# Antibody Fv substitutions against a Brevibacillus DUF3906 family protein

Target, a DUF3906 family protein from Brevibacillus: MFLYKVEIVTVENESFAAIVLAESDEKAFSYAESQFRRQLLTPPAIKEISVVEKKYVEKGKGYILETR

Starting Fv, with heavy (HC) and light (LC) chains each numbered sequentially: VH: QVQLVQSGAEVKKPGASVKVSCKASGYTFTAYAIHWVRQAPGQGLEWMGTIFVSSGSTNYAQKFQGRVSMTRDTSTSTVYMELSSLRYEDTAVYYCARDLVVRRGNKLTLMLNILEYWGQGTLVTVSS VL: QSVLTQPASVSGSPGQSITISCTGTSSDIGRYNSVSWYQQHPGKAPKLMIYEVSKRPSGVSSRFSGSKSGNTASLTISGLQAEDEADYYCFSETSSGINVFGGGTKLTVL

A model of the two together, with the target as the first chain:
């Protein structure tokens, strides 16, 4: 089980960071796409999805996300 | 190892519907989108639409809105494209295709709308 | 409806270089760096040759290269060989989040 940082880029070049728990890189694509559609009222079309980082799940692990 | 295997050729009458299947193997089915592309005899390639397998979400070309339905069955790793109200001009080979995945440095990137793997094609003939 | 314009046919001799153009608009080719190119031999499914304007997937010969200038993408095949005789299609996103193929170009090797 890994804590994933996933980047979603839309066809209009908007970038989103998704944080998901997944057992594999391919599952991280799946979960990030599903969460993107569930959490946005009118989700824009996706151009690409990238696994940027992953970490084993354990206490004290996390990501620093720069806000814009 | 990635394979997309489509159902066999079909002959239909005008006004009927056709449902073409595309069975995926060699990868995690739910991680990718599947596109449908058709080619009429002697003509070019025509993009019909995309289904995102995980969510079931679809995008269709405007030309096919209202006549096309793309669905999936995760238990059989199969995508379906159904085209209704068939016309003579719907005679074509229908292809399914999967998106490209590449590694860019430390990133693994799913490139939507870049068609790396293709099925063998399914001929649908519409005649009276 | 968006249309990508390709020449209907091009020809070249073995060993030459040829270029196939794909002209769109500022809303597709001119806006996005998503152009891909597909090769199709008779009776076969298309094969991805170029993606993101100029990148080659694994297993594609370096004789194939791609570029873009303004609203026109180009596929260049150097060192032309008999097996390069095929149909070639460009493919791009549009501003609507929809995709479109070019009309296709038949390459003849003389």
């Amino acid at each position: 089980m890994f804590l994933y940082k996933v980047e979603i880029v839309t066809v209009e070049n908007e970038s989103f960071a998704a944080i998901v728990l997944a057992e594999s890189d391919e599952k991280a694509f799946s979960y990030a796409e599903s969460q993107f559609r569930r959490q946005l009222l009118t989700p824009p079309a996706i151009k690409e999805i990238s696994v940027v980082e992953k970490k084993y799940v354990e206490k004290g692990k996390g990501y620093i996300l720069e806000t814009r | 190892q990635v394979q997309l295997v489509q159902s066999g050729a079909e002959v239909k009458k005008p006004g009927a519907s056709v449902k073409v299947s595309c069975k995926a193997s060699g990868y995690t089915f739910t991680a990718y989108a599947i596109h449908w592309v058709r080619q009429a005899p002697g003509q070019g390639l025509e993009w019909m639409g995309t289904i995102f397998v995980s969510s079931g979400s679809t995008n269709y070309a405007q030309k096919f809105q209202g006549r096309v339905s793309m669905t999936r069955d995760t238990s059989t790793s199969t995508v379906y494209m159904e085209l209704s109200s068939l016309r003579y001009e719907d005679t074509a080979v229908y292809y399914c295709a999967r998106d490209l995945v590449v590694r860019r440095g430390n990133k693994l990137t799913l490139m939507l709308n870049i068609l790396e793997y293709w099925g063998q094609g399914t001929l649908v003939t519409v005649s009276s | 409806q968006s249309v990508l314009t390709q020449p209907a046919s091009v020809s070249g001799s073995p060993g030459q270089s040829i270029t196939i153009s794909c002209t769109g608009t500022s809303s597709d080719i001119g806006r996005y760096n998503s152009v891909s190119w597909y090769q199709q031999h008779p009776g076969k499914a298309p094969k991805l040759m170029i993606y993101e304007v100029s990148k080659r997937p694994s297993g594609v010969s370096s004789r194939f290269s791609g570029s873009k200038s303004g609203n026109t993408a180009s596929l260049t095949i150097s060192g032309l060989q008999a097996e390069d005789e095929a149909d070639y299609y460009c493919f791009s996103e549009t501003s609507s989040g929809i995709n479109v193929f070019g009309g296709g170009t038949k390459l003849t090797v003389l």

All structures and binding outcomes below were computed rather than measured.

## HC M111L

HC M111L, in CDR-H3, improved predicted binding and became the incumbent, the design on which the next variants were built. Methionine had only grazed target K47 and E48, whereas leucine packed against E48, and HC S55 gained packing with target R37. The less flexible leucine may have settled more readily against the target strand.

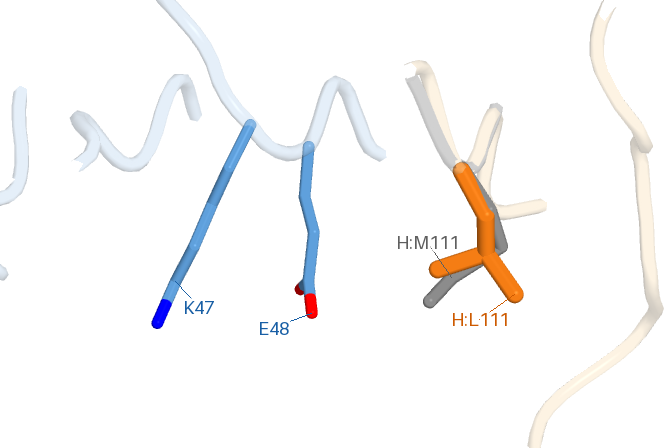
HC M111L beside target K47 and E48, with the old side chain gray, the new one orange and target residues blue. Dashes in these pictures mark polar contacts in a single prediction; some don't hold up in repeat predictions, and the text doesn't count them.

## HC L111P + L112Y

The CDR-H3 pair HC L111P + L112Y was computed to be strongly unfavorable. In the incumbent, HC L112 lay against target I46 through I49 and formed a backbone hydrogen bond with K47. The variant could not be placed reliably. Proline may have distorted the backbone pairing, or tyrosine may have been too large, but their effects were not separated.

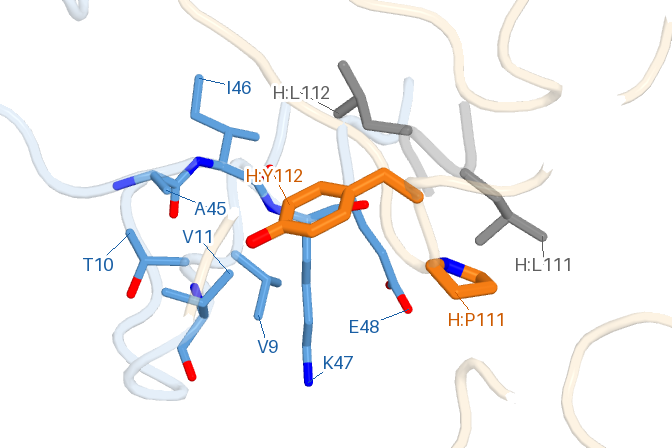
HC L111P + L112Y overlaid on the incumbent's pose, near target V9 to V11 and A45 to E48.

## HC K107I + L112N

Predicted binding was sharply reduced by HC K107I + L112N. HC K107, also in CDR-H3, had formed a salt bridge with target E7 and touched V52. Isoleucine removed that charge, while asparagine made a hydrophobic packing position polar. No dependable complex emerged, and either substitution could have been responsible.

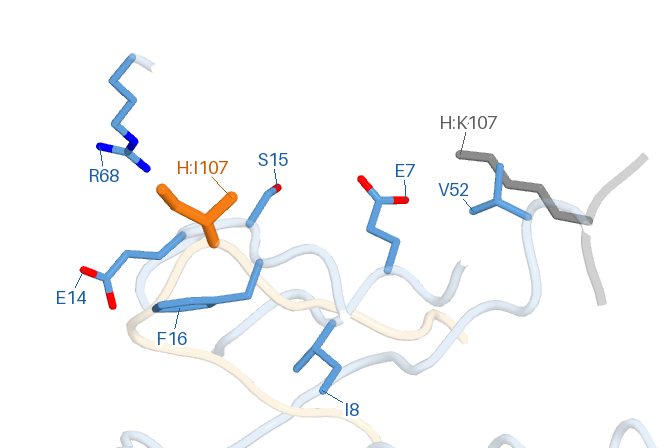
HC K107I overlaid on the incumbent's pose, with target residues including E7 and V52.

## HC L108W

HC L108W, in CDR-H3, was predicted to be very harmful. Tryptophan kept the backbone hydrogen bond with target V51 but lost leucine's packing against D25 and F29, suggesting that the bulky ring did not fit beside the helix. New contacts from HC T28 and T30 to target K27 and S30 did not compensate.

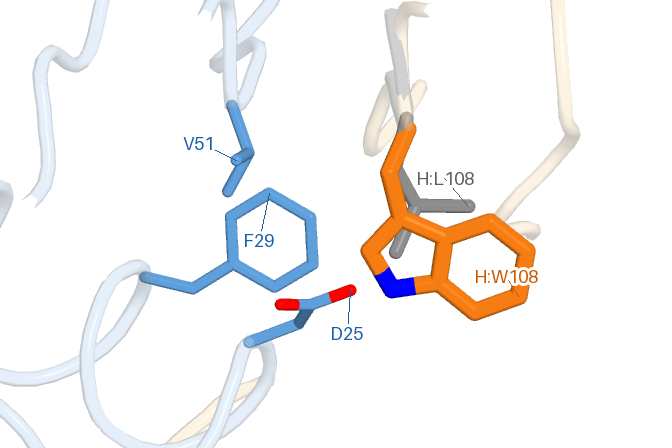
HC L108W with target D25, F29 and V51.

## HC S54E

In CDR-H2, HC S54E greatly reduced predicted binding. Serine had sat against the target helix, hydrogen bonding to S34 and to both the side chain and backbone of S30. The variant's placement was too uncertain to assign contacts, but a longer, charged side chain probably could not replace that closely held hydroxyl.

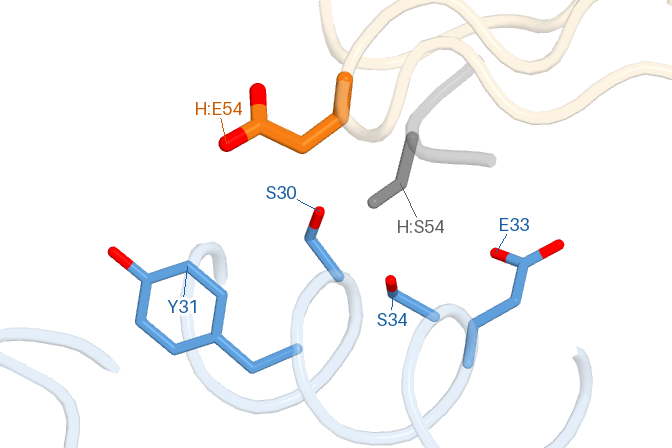
HC S54E with target S30, Y31, E33 and S34.

## HC S54T

HC S54T was computed to be unfavorable, though less so than glutamate. Threonine retained a hydrogen bond to target S30 but lost those to the S30 backbone and S34. Neighboring HC S55 also lost its backbone hydrogen bond to target E33 and its packing against R37. Even an added methyl group seemed to disturb the fit.

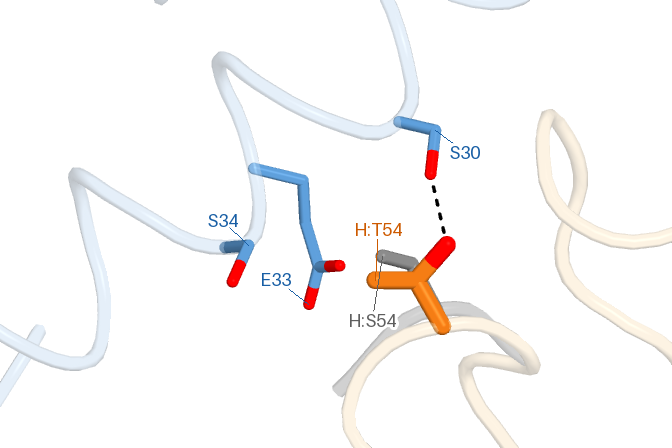
HC S54T with target S30, E33 and S34.

## HC F52A

HC F52A left predicted binding essentially unchanged and was not carried forward. Both phenylalanine and alanine touched target E33 from this CDR-H2 position, so the aromatic ring apparently contributed little.

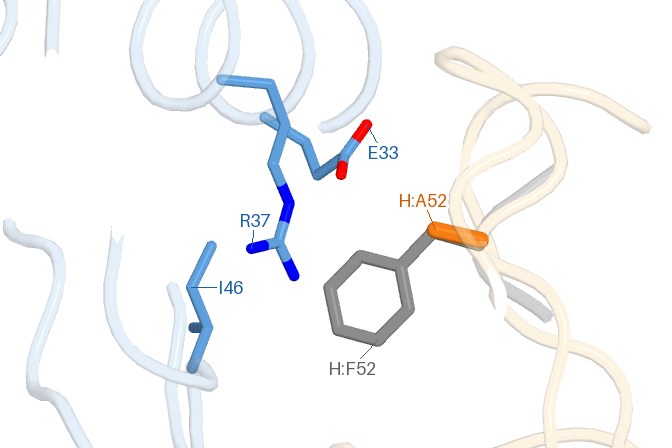
HC F52A with target E33, R37 and I46.

## HC A31V + LC E93P

Together, HC A31V + LC E93P were predicted to be very harmful. HC A31 in CDR-H1 had rested against target E26 and F29, and LC E93 in CDR-L3 against target K47. The variant had no convincing binding arrangement. Crowding by valine and loop distortion by proline were both plausible, but neither was tested alone.

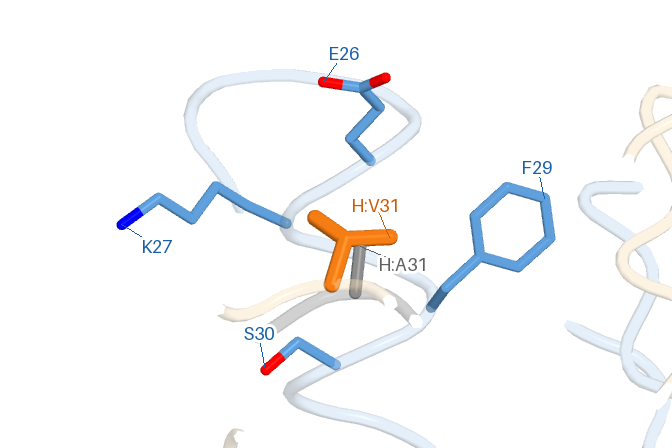
HC A31V with target E26, K27, F29 and S30.

## HC S54R

With HC S54R, predicted binding was much reduced. Arginine still hydrogen bonded to target S30 and reached Y31, but gave up serine's bonds to S34 and the S30 backbone. HC S55 lost the same contacts as in the threonine variant. All the replacements thus pointed to a site suited to serine's small size and hydroxyl geometry.

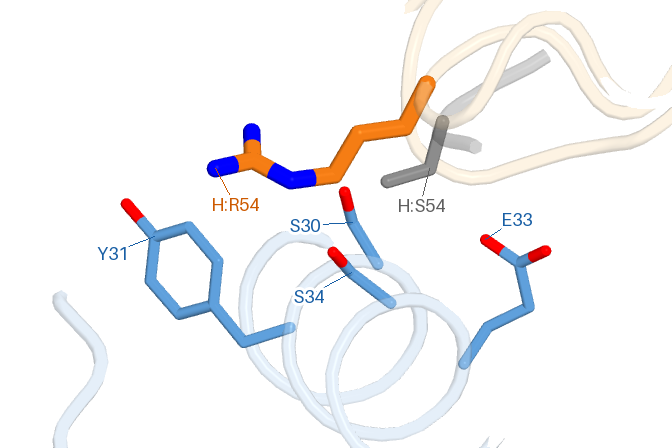
HC S54R with target S30, Y31, E33 and S34.

## HC T109H

HC T109H was computed to be highly unfavorable. This CDR-H3 threonine had packed against target E48 and hydrogen bonded to S50, between binder residues that paired with the target backbone. Histidine yielded no reliable complex, perhaps because its ring could not lie as close to the strand.

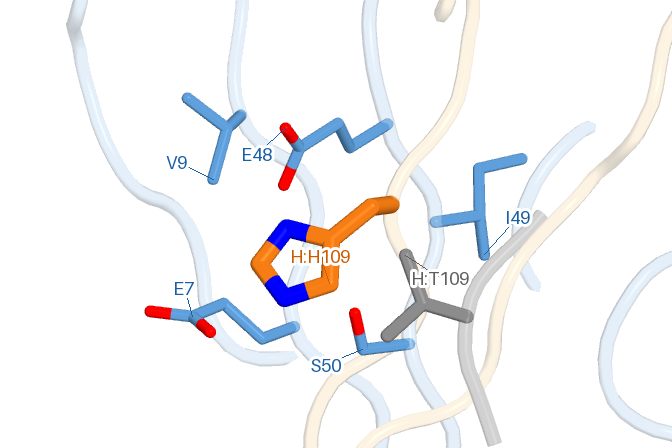
HC T109H overlaid on the incumbent's pose, near target E7, V9 and E48 to S50.

## HC L112E

HC L112E severely reduced predicted binding. The model could not settle on an interface. Glutamate presumably sacrificed leucine's hydrophobic packing along target I46 to I49 and brought a negative charge near E48, despite the adjacent K47.

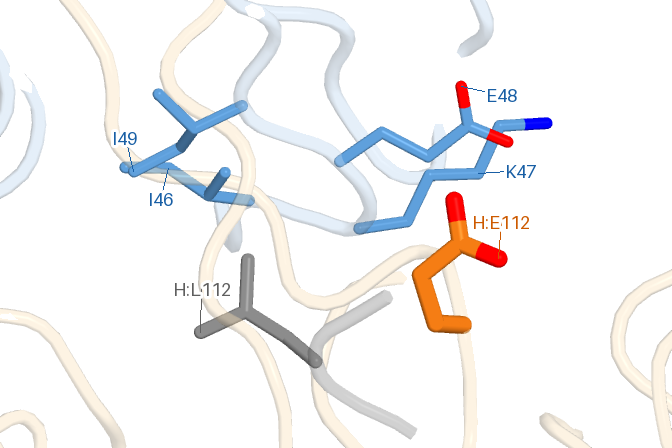
HC L112E overlaid on the incumbent's pose, near target I46 to I49.

## HC L112I

HC L112I was predicted to be helpful and joined HC M111L in the incumbent. Isoleucine kept the backbone hydrogen bond with target K47 and the packing against I46 and K47, though not against E48 and I49. HC T28 gained contact with target K27, while LC Y32 and E93 lost contacts with target V11 and K47. These shifts did not clearly explain the gain; isoleucine's preference for strand conformations may have contributed.

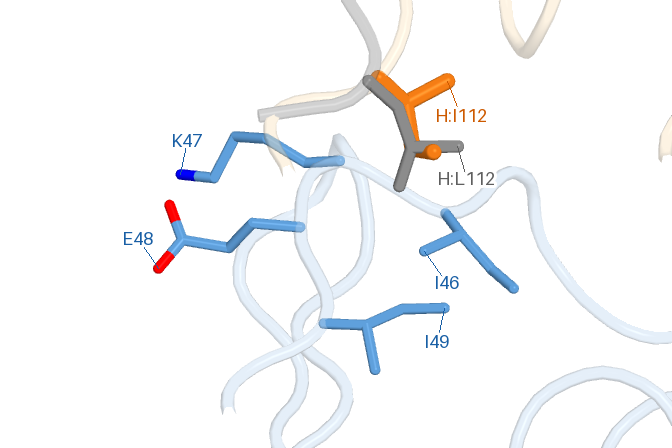
HC L112I with target I46, K47, E48 and I49.

## HC K107R

HC K107R was predicted to be harmless but offered no advantage, so lysine stayed. Arginine preserved the salt bridge with target E7 and the packing against V52, suggesting that either positive side chain could serve. Changes elsewhere were mixed: LC Y32 regained its hydrogen bond to the target V11 backbone, for example, while LC R31 lost its salt bridge with target E12.

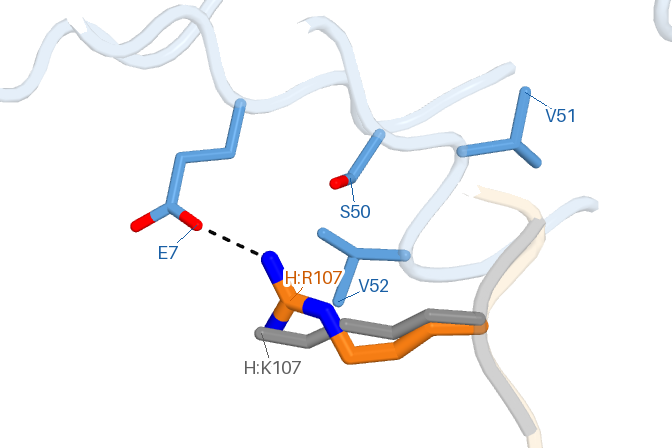
HC K107R with target E7 and S50 to V52.

## HC V101M

Predicted binding was reduced by HC V101M in CDR-H3. Valine had only skimmed target F29, and methionine packed against it. Although other contacts also appeared, HC A31 lost its own contact with target F29, and HC T28 lost its backbone hydrogen bond to target E26 and its packing against K27. The longer side chain may have shifted CDR-H1 along the helix.

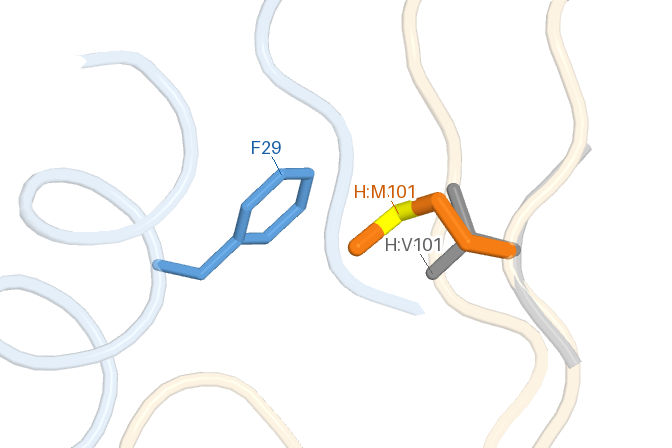
HC V101M with target F29.

## HC D99G + LC S96G

HC D99G + LC S96G was computed to be favorable, and both substitutions were kept. HC position 99, in CDR-H3, had no persistent target contact before or after. LC S96, in CDR-L3, had brushed target V11 and A45, and glycine brushed only A45.

Elsewhere, HC T30 gained a backbone hydrogen bond to target S30, LC Y32 packed against target E12, and HC I112 took over packing against target I49 from HC L110. HC F52 lost contact with target R37. The glycines may have let the loops resettle, but neither could be credited individually.

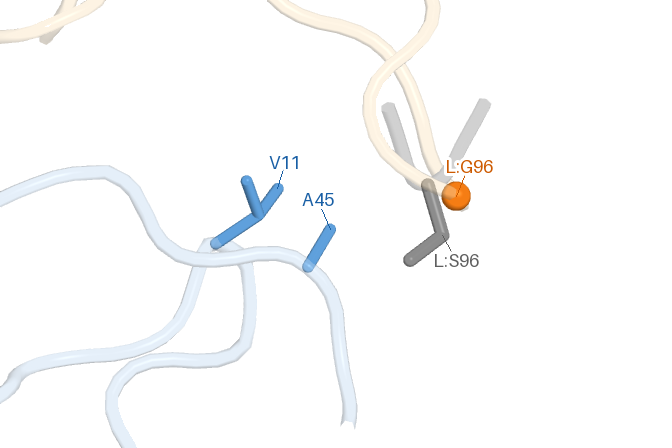
LC S96G with target V11 and A45.

## HC D99G + M111L + L112I + LC S96G

The best design combined these substitutions, with a confidently modelled interface and greatly improved predicted binding over the start.

Final sequence: VH: QVQLVQSGAEVKKPGASVKVSCKASGYTFTAYAIHWVRQAPGQGLEWMGTIFVSSGSTNYAQKFQGRVSMTRDTSTSTVYMELSSLRYEDTAVYYCARGLVVRRGNKLTLLINILEYWGQGTLVTVSS VL: QSVLTQPASVSGSPGQSITISCTGTSSDIGRYNSVSWYQQHPGKAPKLMIYEVSKRPSGVSSRFSGSKSGNTASLTISGLQAEDEADYYCFSETSGGINVFGGGTKLTVL

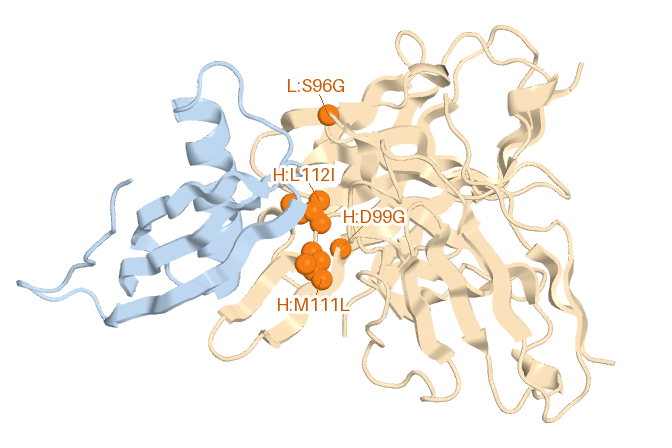
The final complex, with the target pale blue, the binder pale orange and side chains that differ from the start as orange spheres.

## What the target wanted from a binder

The predictions favored a CDR-H3 running along the target strand, with HC L108, L110 and I112 pairing backbone to backbone with target V51, I49 and K47. The preferred side chains were leucine at HC 108 and 111, isoleucine at HC 112, threonine at HC 109, and lysine or arginine at HC 107, facing target E7. On the helix, they favored serine at HC 54 against target S30 and S34, with HC T28, A31 and Y32 around target E26. Salt bridges from HC R104 to target E48 and LC R31 to target E12 were present but untested, and the HC F52 ring appeared dispensable.

The predictions argued against extra bulk at HC 54, 101, 108 and 109, and against negative charge at HC 112. Gains came from modest aliphatic swaps along the strand and from a pair of glycines with little direct target contact.